# Shaping a minibinder for an arthropod ATP-dependent DNA helicase

Target helicase sequence: MFCIVRRETLNPILQMTEEIYNETLIMIEDMCLLIANKVLSCLGMTAPNRHMHDALNHELQREQQYDIEALAETVRTNVPQLNQQQRIAYDTLIEAVNSGSGGIYFLDAPGGTGKTFLISLLLARIRSRNDVALALASSGIAATLLEGGRTAHSALKLPLNMQITETPICNIAKNSAMAKILQVCKLIVWDECTMAHKRSLEALDRTLKDLRDNHNIFGGAMILLSGDFRQTLPVIPDQLLLMN

Starting minibinder sequence: NDEDEKREAFKFYLIQVINNNLIPLIMRLLEIKIILAHMSKSEKERRKALRKELAEIKKRIRKYLAALRIVKLTDDDDALEGVRKFLEEEAQN

Computed backbone of the complex, before any changes:
Amino acid sequence: MFCIVRRETLNPILQMTEEIYNETLIMIEDMCLLIANKVLSCLGMTAPNRHMHDALNHELQREQQYDIEALAETVRTNVPQLNQQQRIAYDTLIEAVNSGSGGIYFLDAPGGTGKTFLISLLLARIRSRNDVALALASSGIAATLLEGGRTAHSALKLPLNMQITETPICNIAKNSAMAKILQVCKLIVWDECTMAHKRSLEALDRTLKDLRDNHNIFGGAMILLSGDFRQTLPVIPDQLLLMN
Amino acid sequence: NDEDEKREAFKFYLIQVINNNLIPLIMRLLEIKIILAHMSKSEKERRKALRKELAEIKKRIRKYLAALRIVKLTDDDDALEGVRKFLEEEAQN
């Protein structure tokens, strides 16, 4: 088939189709494990090859810098579009960021309430002022929806066998780029955070206390946890923000 | 009981439909991100078109994730039927 050869030559990204498909299955399986505690083979689907995972992430390298002018324009045009509940949450969180006092904030917002819009706007505001914000999510799909988003497990180098480790800590070297980010970031956002991530939050807490040389919870860093689990929280927040 | 078993089977079916719709969307999203990562910054019009397509794909993914959250959290048969109708309508677009 002569056309097939020409198509590969004209679109070299098609050479990565297998890797893209496999990464897609990993993201779907992680979500199915979260939602239904089932792997894809139990759902009659092809199981992904998790040994291929890191190759695609390397190709998706994050952009080295944000377009500060574009982010400032986004903030200017979109902040007036917030409804009352969103604006109260936005103003509260931005005031907390500016105070520098840290704290644990939880955004309890069902889907369709503009949670992703609000989080995206917070990230844009902080980054538009040339400050650092770390965007984390519990699943690969949720991470892809956040600008500069990463899974918490990958970004924080969370240990394997977290449940059997008595005092878990993030495997982040003190001279690493992520260590520097954790030391200086104005906000850490963790979307889709639930009680299942309590041990991961404990690892982050220990790591931040060590990296920031600060005995306050999370080393005095400001943490925004976003979830849709209204009955139990993975930590006691300083402020619970509800959007219904 | 039989009602609970029927509801769980329906939830399982809805999750399968949602996953099958998410696969092509996530694949295209990843493809666009790779194209943008290797594209010259001087190709401003093509970058703008791809970012517009990416934004539309993200909107569709968010709709399916919202549907999945409803399926996880509810035992309300009317809400589950609403998800089924949404999936039927979305597949026609």

The binder's first two helices lie against a largely helical, hydrophobic target surface that includes Ile20, Ile28, Ile35, Leu43, Ile141 and Leu145. All structures and binding effects here, however plausible, are computed rather than measured. Each variant carries substitutions in the template, the best binder design so far.

## 1. Positions 19 and 65

Q: With tryptophan in place of Asn19 and valine in place of Leu65, is binding expected to hold, rise or fall?

A: It is likely to fall sharply. In the template, Asn19 meets target Ile28 and Met45, and Leu65 meets target Ile141. The variant cannot be placed reliably. Tryptophan may be too bulky, but the pair does not isolate a cause.

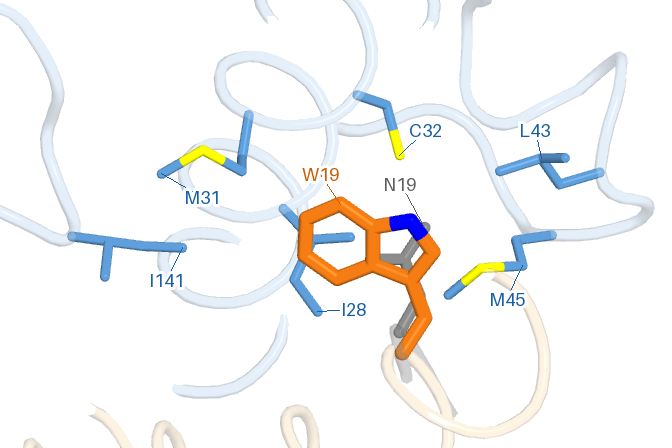
Tryptophan in place of Asn19 near target Ile28 and Met45, with the old side chain gray, the new orange and target residues blue. Here and below, any dashes link polar atoms that lie close in one sampled model; the discussion ignores those that don't recur across predictions.

## 2. Position 78

Q: Where does alanine in place of Asp78 land relative to the template?

A: On par, by prediction. Neither side chain holds a lasting target contact from the third helix, which probably explains the indifference.

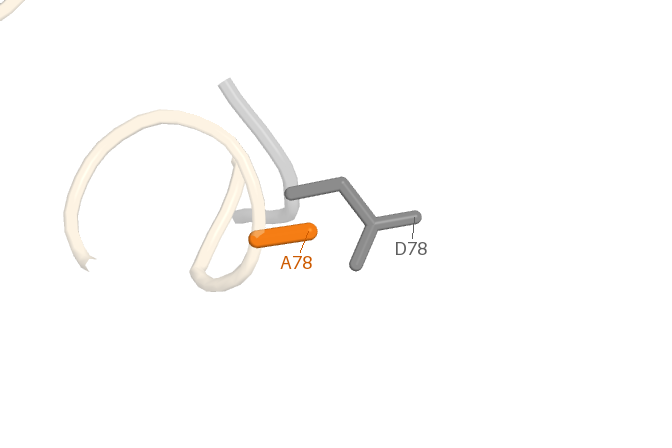
Alanine in place of Asp78, with no target residue close enough to draw.

## 3. Position 72

Q: Would phenylalanine in place of Lys72 bind better or worse?

A: Better, the prediction says, and this becomes the template. On the second helix, lysine rests against target Ile35, while phenylalanine also reaches Cys32, Ala36 and Leu43. An aromatic ring plausibly suits this hydrophobic patch better than a flexible, charged chain.

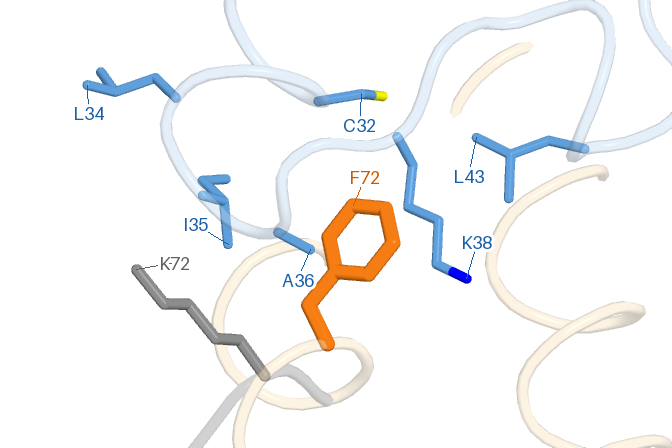
Phenylalanine in place of Lys72, beside target Cys32, Ile35, Ala36 and Leu43.

## 4. Positions 12 and 30

Q: Should tyrosine in place of Phe12, with proline in place of Leu30, keep, gain or lose binding?

A: It is predicted to lose binding. Tyrosine retains target Leu43 and adds hydrogen bonds to the backbone there and at Gly44. Proline keeps target Ile20 but gives up Glu23 and Met27, and binder Lys33 and Ile34 lose contacts too. Proline disrupts helices, making it the likelier, though unproven, cause.

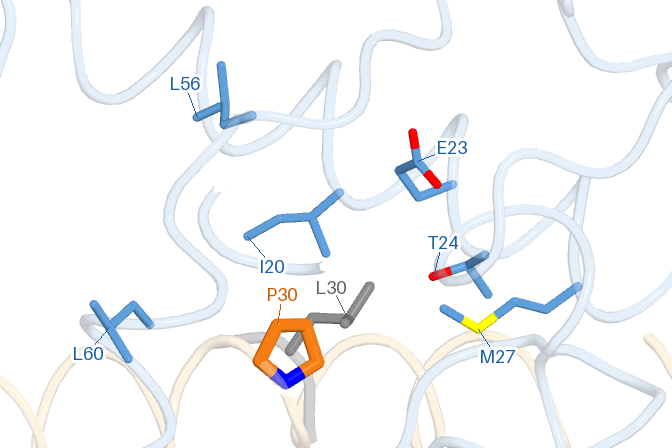
Proline in place of Leu30, near target Ile20, Glu23 and Met27.

## 5. Positions 65 and 73

Q: Where do phenylalanine in place of Leu65 and glutamate in place of Leu73 leave the design?

A: Level with the template in predicted binding. The ring meets target Met31 and Ile141 as leucine does, while glutamate only grazes target Ile35, where Leu73 rests. Both positions appear tolerant, unless their effects cancel.

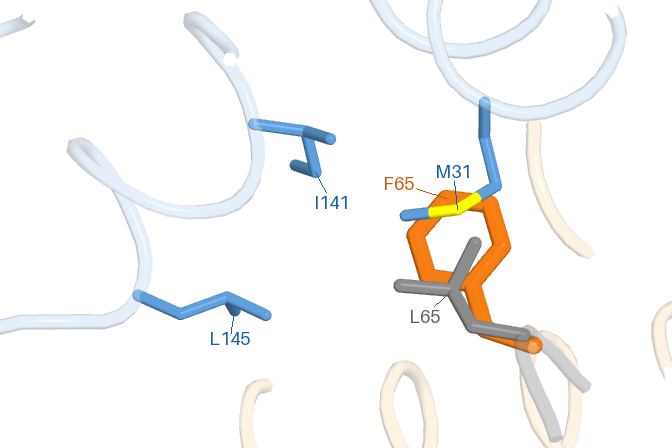
Phenylalanine in place of Leu65, near target Met31 and Ile141.

## 6. Positions 20 and 69

Q: Would glutamine in place of Asn20, with tyrosine in place of Arg69, bind better or worse?

A: Neither; predicted binding is about the same. Both amides merely brush target Met45. Tyrosine preserves the contact with target Ile35 and trades arginine's salt bridge to target Glu192 for a hydrogen bond, so the charge seems dispensable.

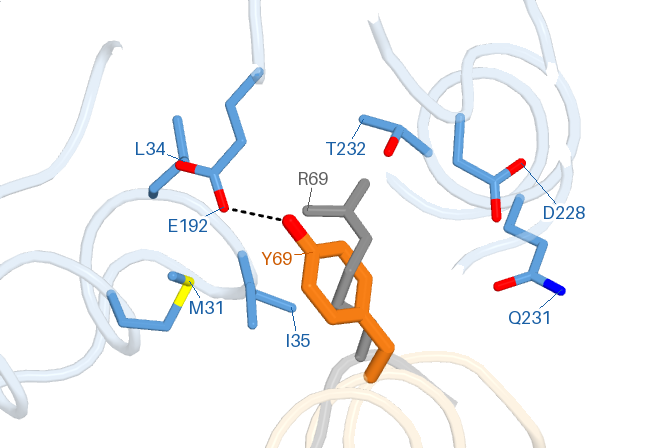
Tyrosine in place of Arg69, near target Ile35 and Glu192.

## 7. Positions 16 and 62

Q: Is binding expected to hold, rise or fall with tyrosine in place of Gln16 and glutamine in place of Arg62?

A: It is likely to hold. Tyrosine gives up a hydrogen bond to the backbone of target Leu43 and lies against Gly44 and Met45. Glutamine only skims target Thr116, which arginine leans on. The new packing may offset these losses.

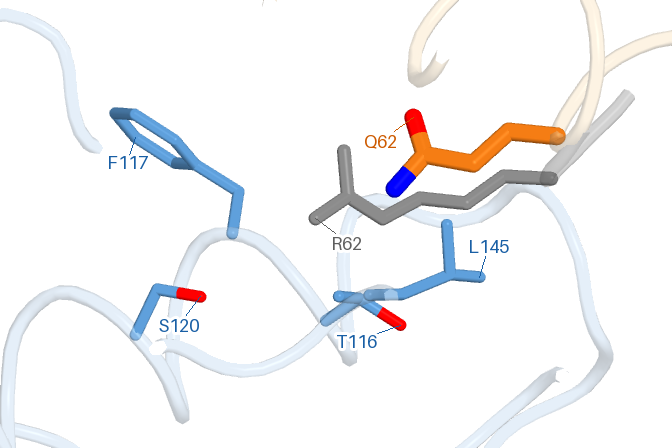
Glutamine in place of Arg62, near target Thr116 and Leu145.

## 8. Position 65

Q: Where does valine in place of Leu65 land on its own?

A: On par in the prediction. The shorter side chain keeps target Met31 but no longer reaches Ile141. This points to tryptophan as the trouble in the first variant, although the template has since changed.

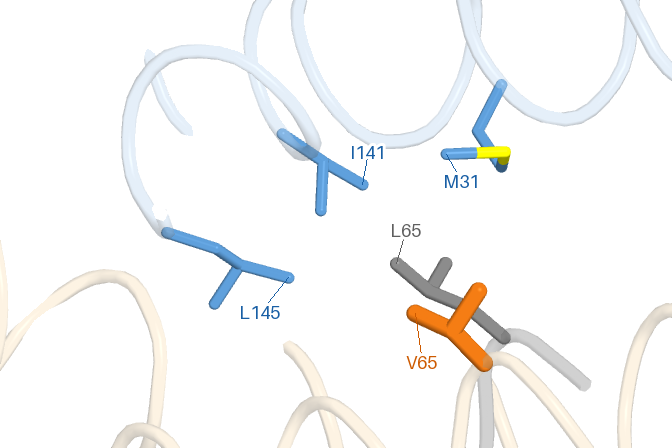
Valine in place of Leu65, near target Met31 and Ile141.

## 9. Positions 12 and 19

Q: Would leucine in place of Phe12, with isoleucine in place of Asn19, bind better or worse?

A: Better, as modelled, and both are carried forward. The partners are unchanged: target Leu43 for position 12, and target Ile28 and Met45 for position 19. Binder Gln16 now also rests on that methionine. Isoleucine plausibly matches its nonpolar neighbours better than asparagine, without tryptophan's bulk, but either substitution could be responsible.

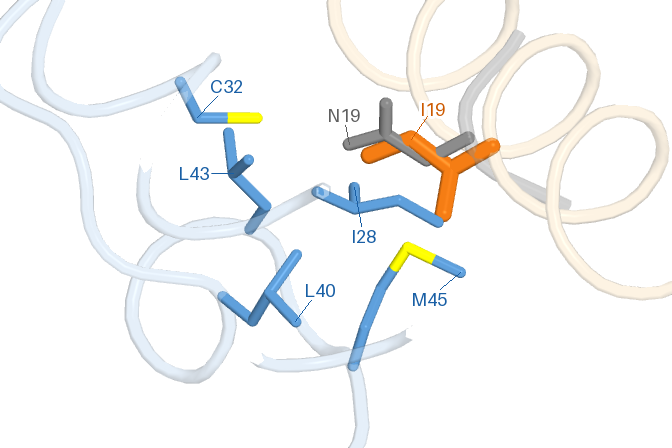
Isoleucine in place of Asn19, near target Ile28 and Met45.

## 10. Position 65

Q: On this template, should valine in place of Leu65 keep, gain or lose binding?

A: It is predicted to keep it. Again target Met31 stays in contact and Ile141 slips away, suggesting that position 65 need not reach both.

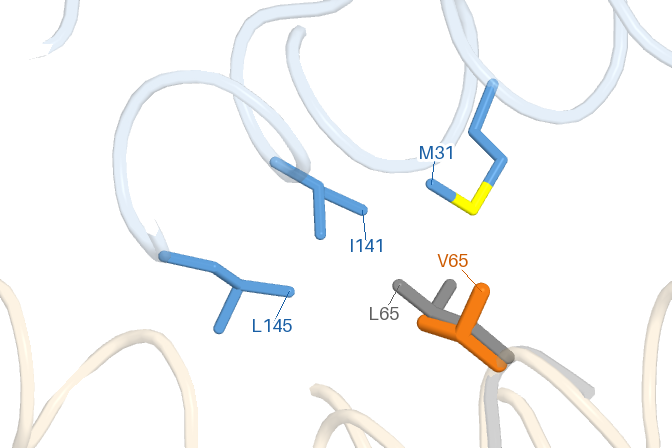
Valine in place of Leu65, beside target Met31, Ile141 and Leu145.

## 11. Positions 16 and 26

Q: Where does the variant with leucine in place of Gln16 and valine in place of Ile26 stand?

A: About level, by prediction. Leucine keeps target Met45 but cannot make the hydrogen bond to target Leu43. Valine retains target Thr24 and Met27 while losing Ile28 and Ile141. The contacts do not explain why this costs so little.

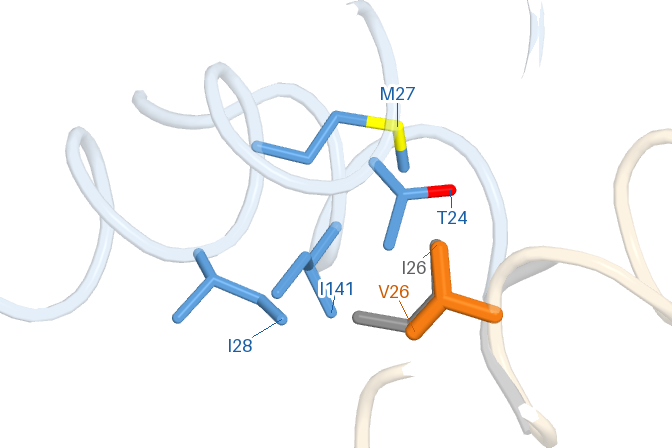
Valine in place of Ile26, near target Thr24, Met27, Ile28 and Ile141.

## 12. Positions 65 and 72

Q: Would methionine in place of Leu65, with valine in place of Phe72, bind better or worse?

A: Worse, according to the prediction. Methionine keeps leucine's partners and adds target Leu145. Valine holds target Ile35 and Ala36 but loses Cys32 and Leu43. Given the tolerance at position 65, removing the ring is the likelier cause.

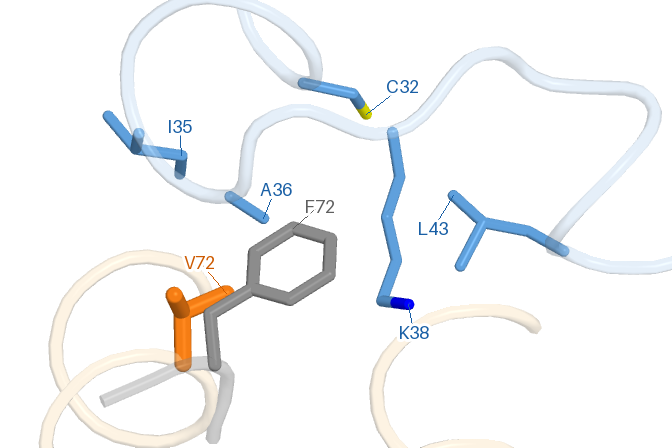
Valine in place of Phe72, near target Cys32, Ile35, Ala36 and Leu43.

## 13. Positions 15 and 68

Q: With glutamine in place of Ile15 and phenylalanine in place of Leu68, is binding expected to hold, rise or fall?

A: It is likely to fall. Isoleucine sits against target Leu43, which glutamine scarcely reaches. Phenylalanine presses on target Met31 and Cys32, where leucine makes only light contact. Lost hydrophobic packing, crowding by the ring, or both could be responsible.

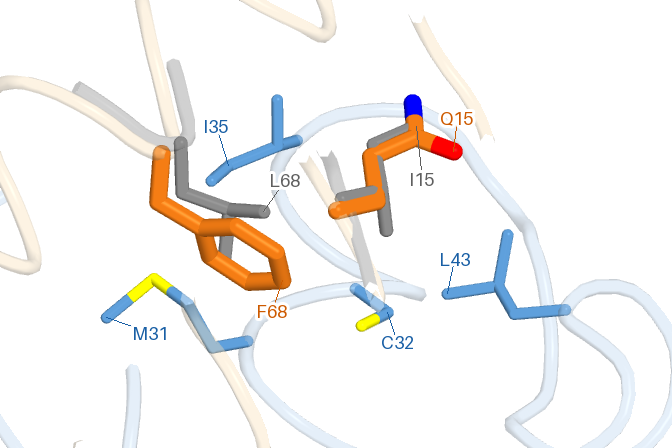
Glutamine in place of Ile15 and phenylalanine in place of Leu68, near target Met31, Cys32 and Leu43.

## 14. Position 27

Q: Where does threonine in place of Met27 land relative to the template?

A: On par, as computed. Methionine's packing against target Ile20, Tyr21 and Thr24 gives way to a hydrogen bond with Thr24. That bond, and a new contact between binder Glu31 and target Ile20, may compensate.

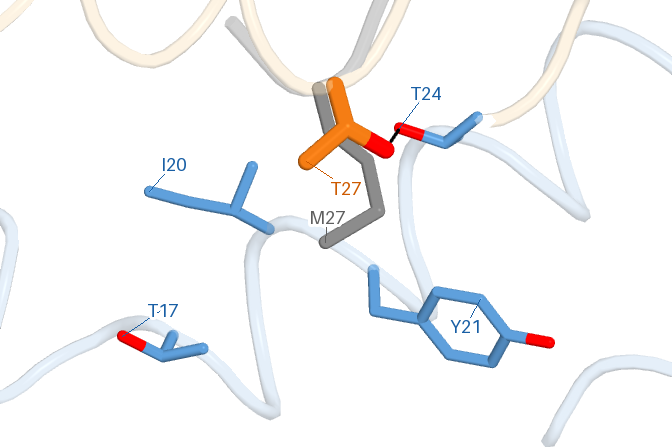
Threonine in place of Met27, near target Ile20, Tyr21 and Thr24.

## 15. Positions 29 and 48

Q: Would methionine in place of Leu29, with arginine in place of Lys48, bind better or worse?

A: Better, by prediction, and both are retained. Methionine lies against target Thr144 just as leucine does, and neither residue at position 48 stays in contact with the target. The contacts leave the gain unexplained.

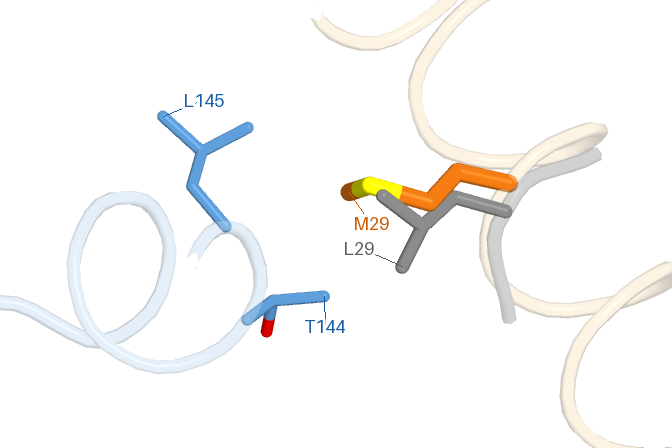
Methionine in place of Leu29, near target Thr144 and Leu145.

## What the target wants

The best design overall carries Leu12, Ile19, Met29, Arg48 and Phe72. It is predicted to bind far better than the starting design, with a confidently modelled interface.

Final minibinder sequence: NDEDEKREAFKLYLIQVIINNLIPLIMRMLEIKIILAHMSKSEKERRRALRKELAEIKKRIRKYLAALRIVFLTDDDDALEGVRKFLEEEAQN

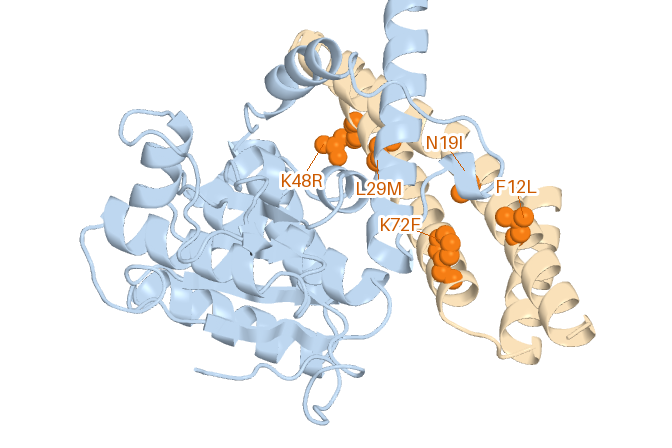
The final complex, with the target pale blue, the binder pale orange and side chains that differ from the start as orange spheres.

The predictions most clearly favor a large hydrophobic ring at binder position 72, spanning target Cys32, Ile35, Ala36 and Leu43. On evidence from paired substitutions, they also favor medium-sized aliphatic side chains at 12 and 15 against target Leu43, at 19 against target Ile28 and Met45, and at 30 against target Ile20. Methionine at 29 and arginine at 48 are supported only together.

Binder Ile23 and Ile34 extend the hydrophobic face and His38 supplies hydrogen bonds, though none is varied here. Position 65 accepts hydrophobic residues of different sizes, and 16, 20, 26, 27, 62, 69, 73 and 78 tolerate the substitutions tried. The predictions argue against tryptophan at 19, proline at 30, shrinking the side chain at 72, and combining glutamine at 15 with phenylalanine at 68.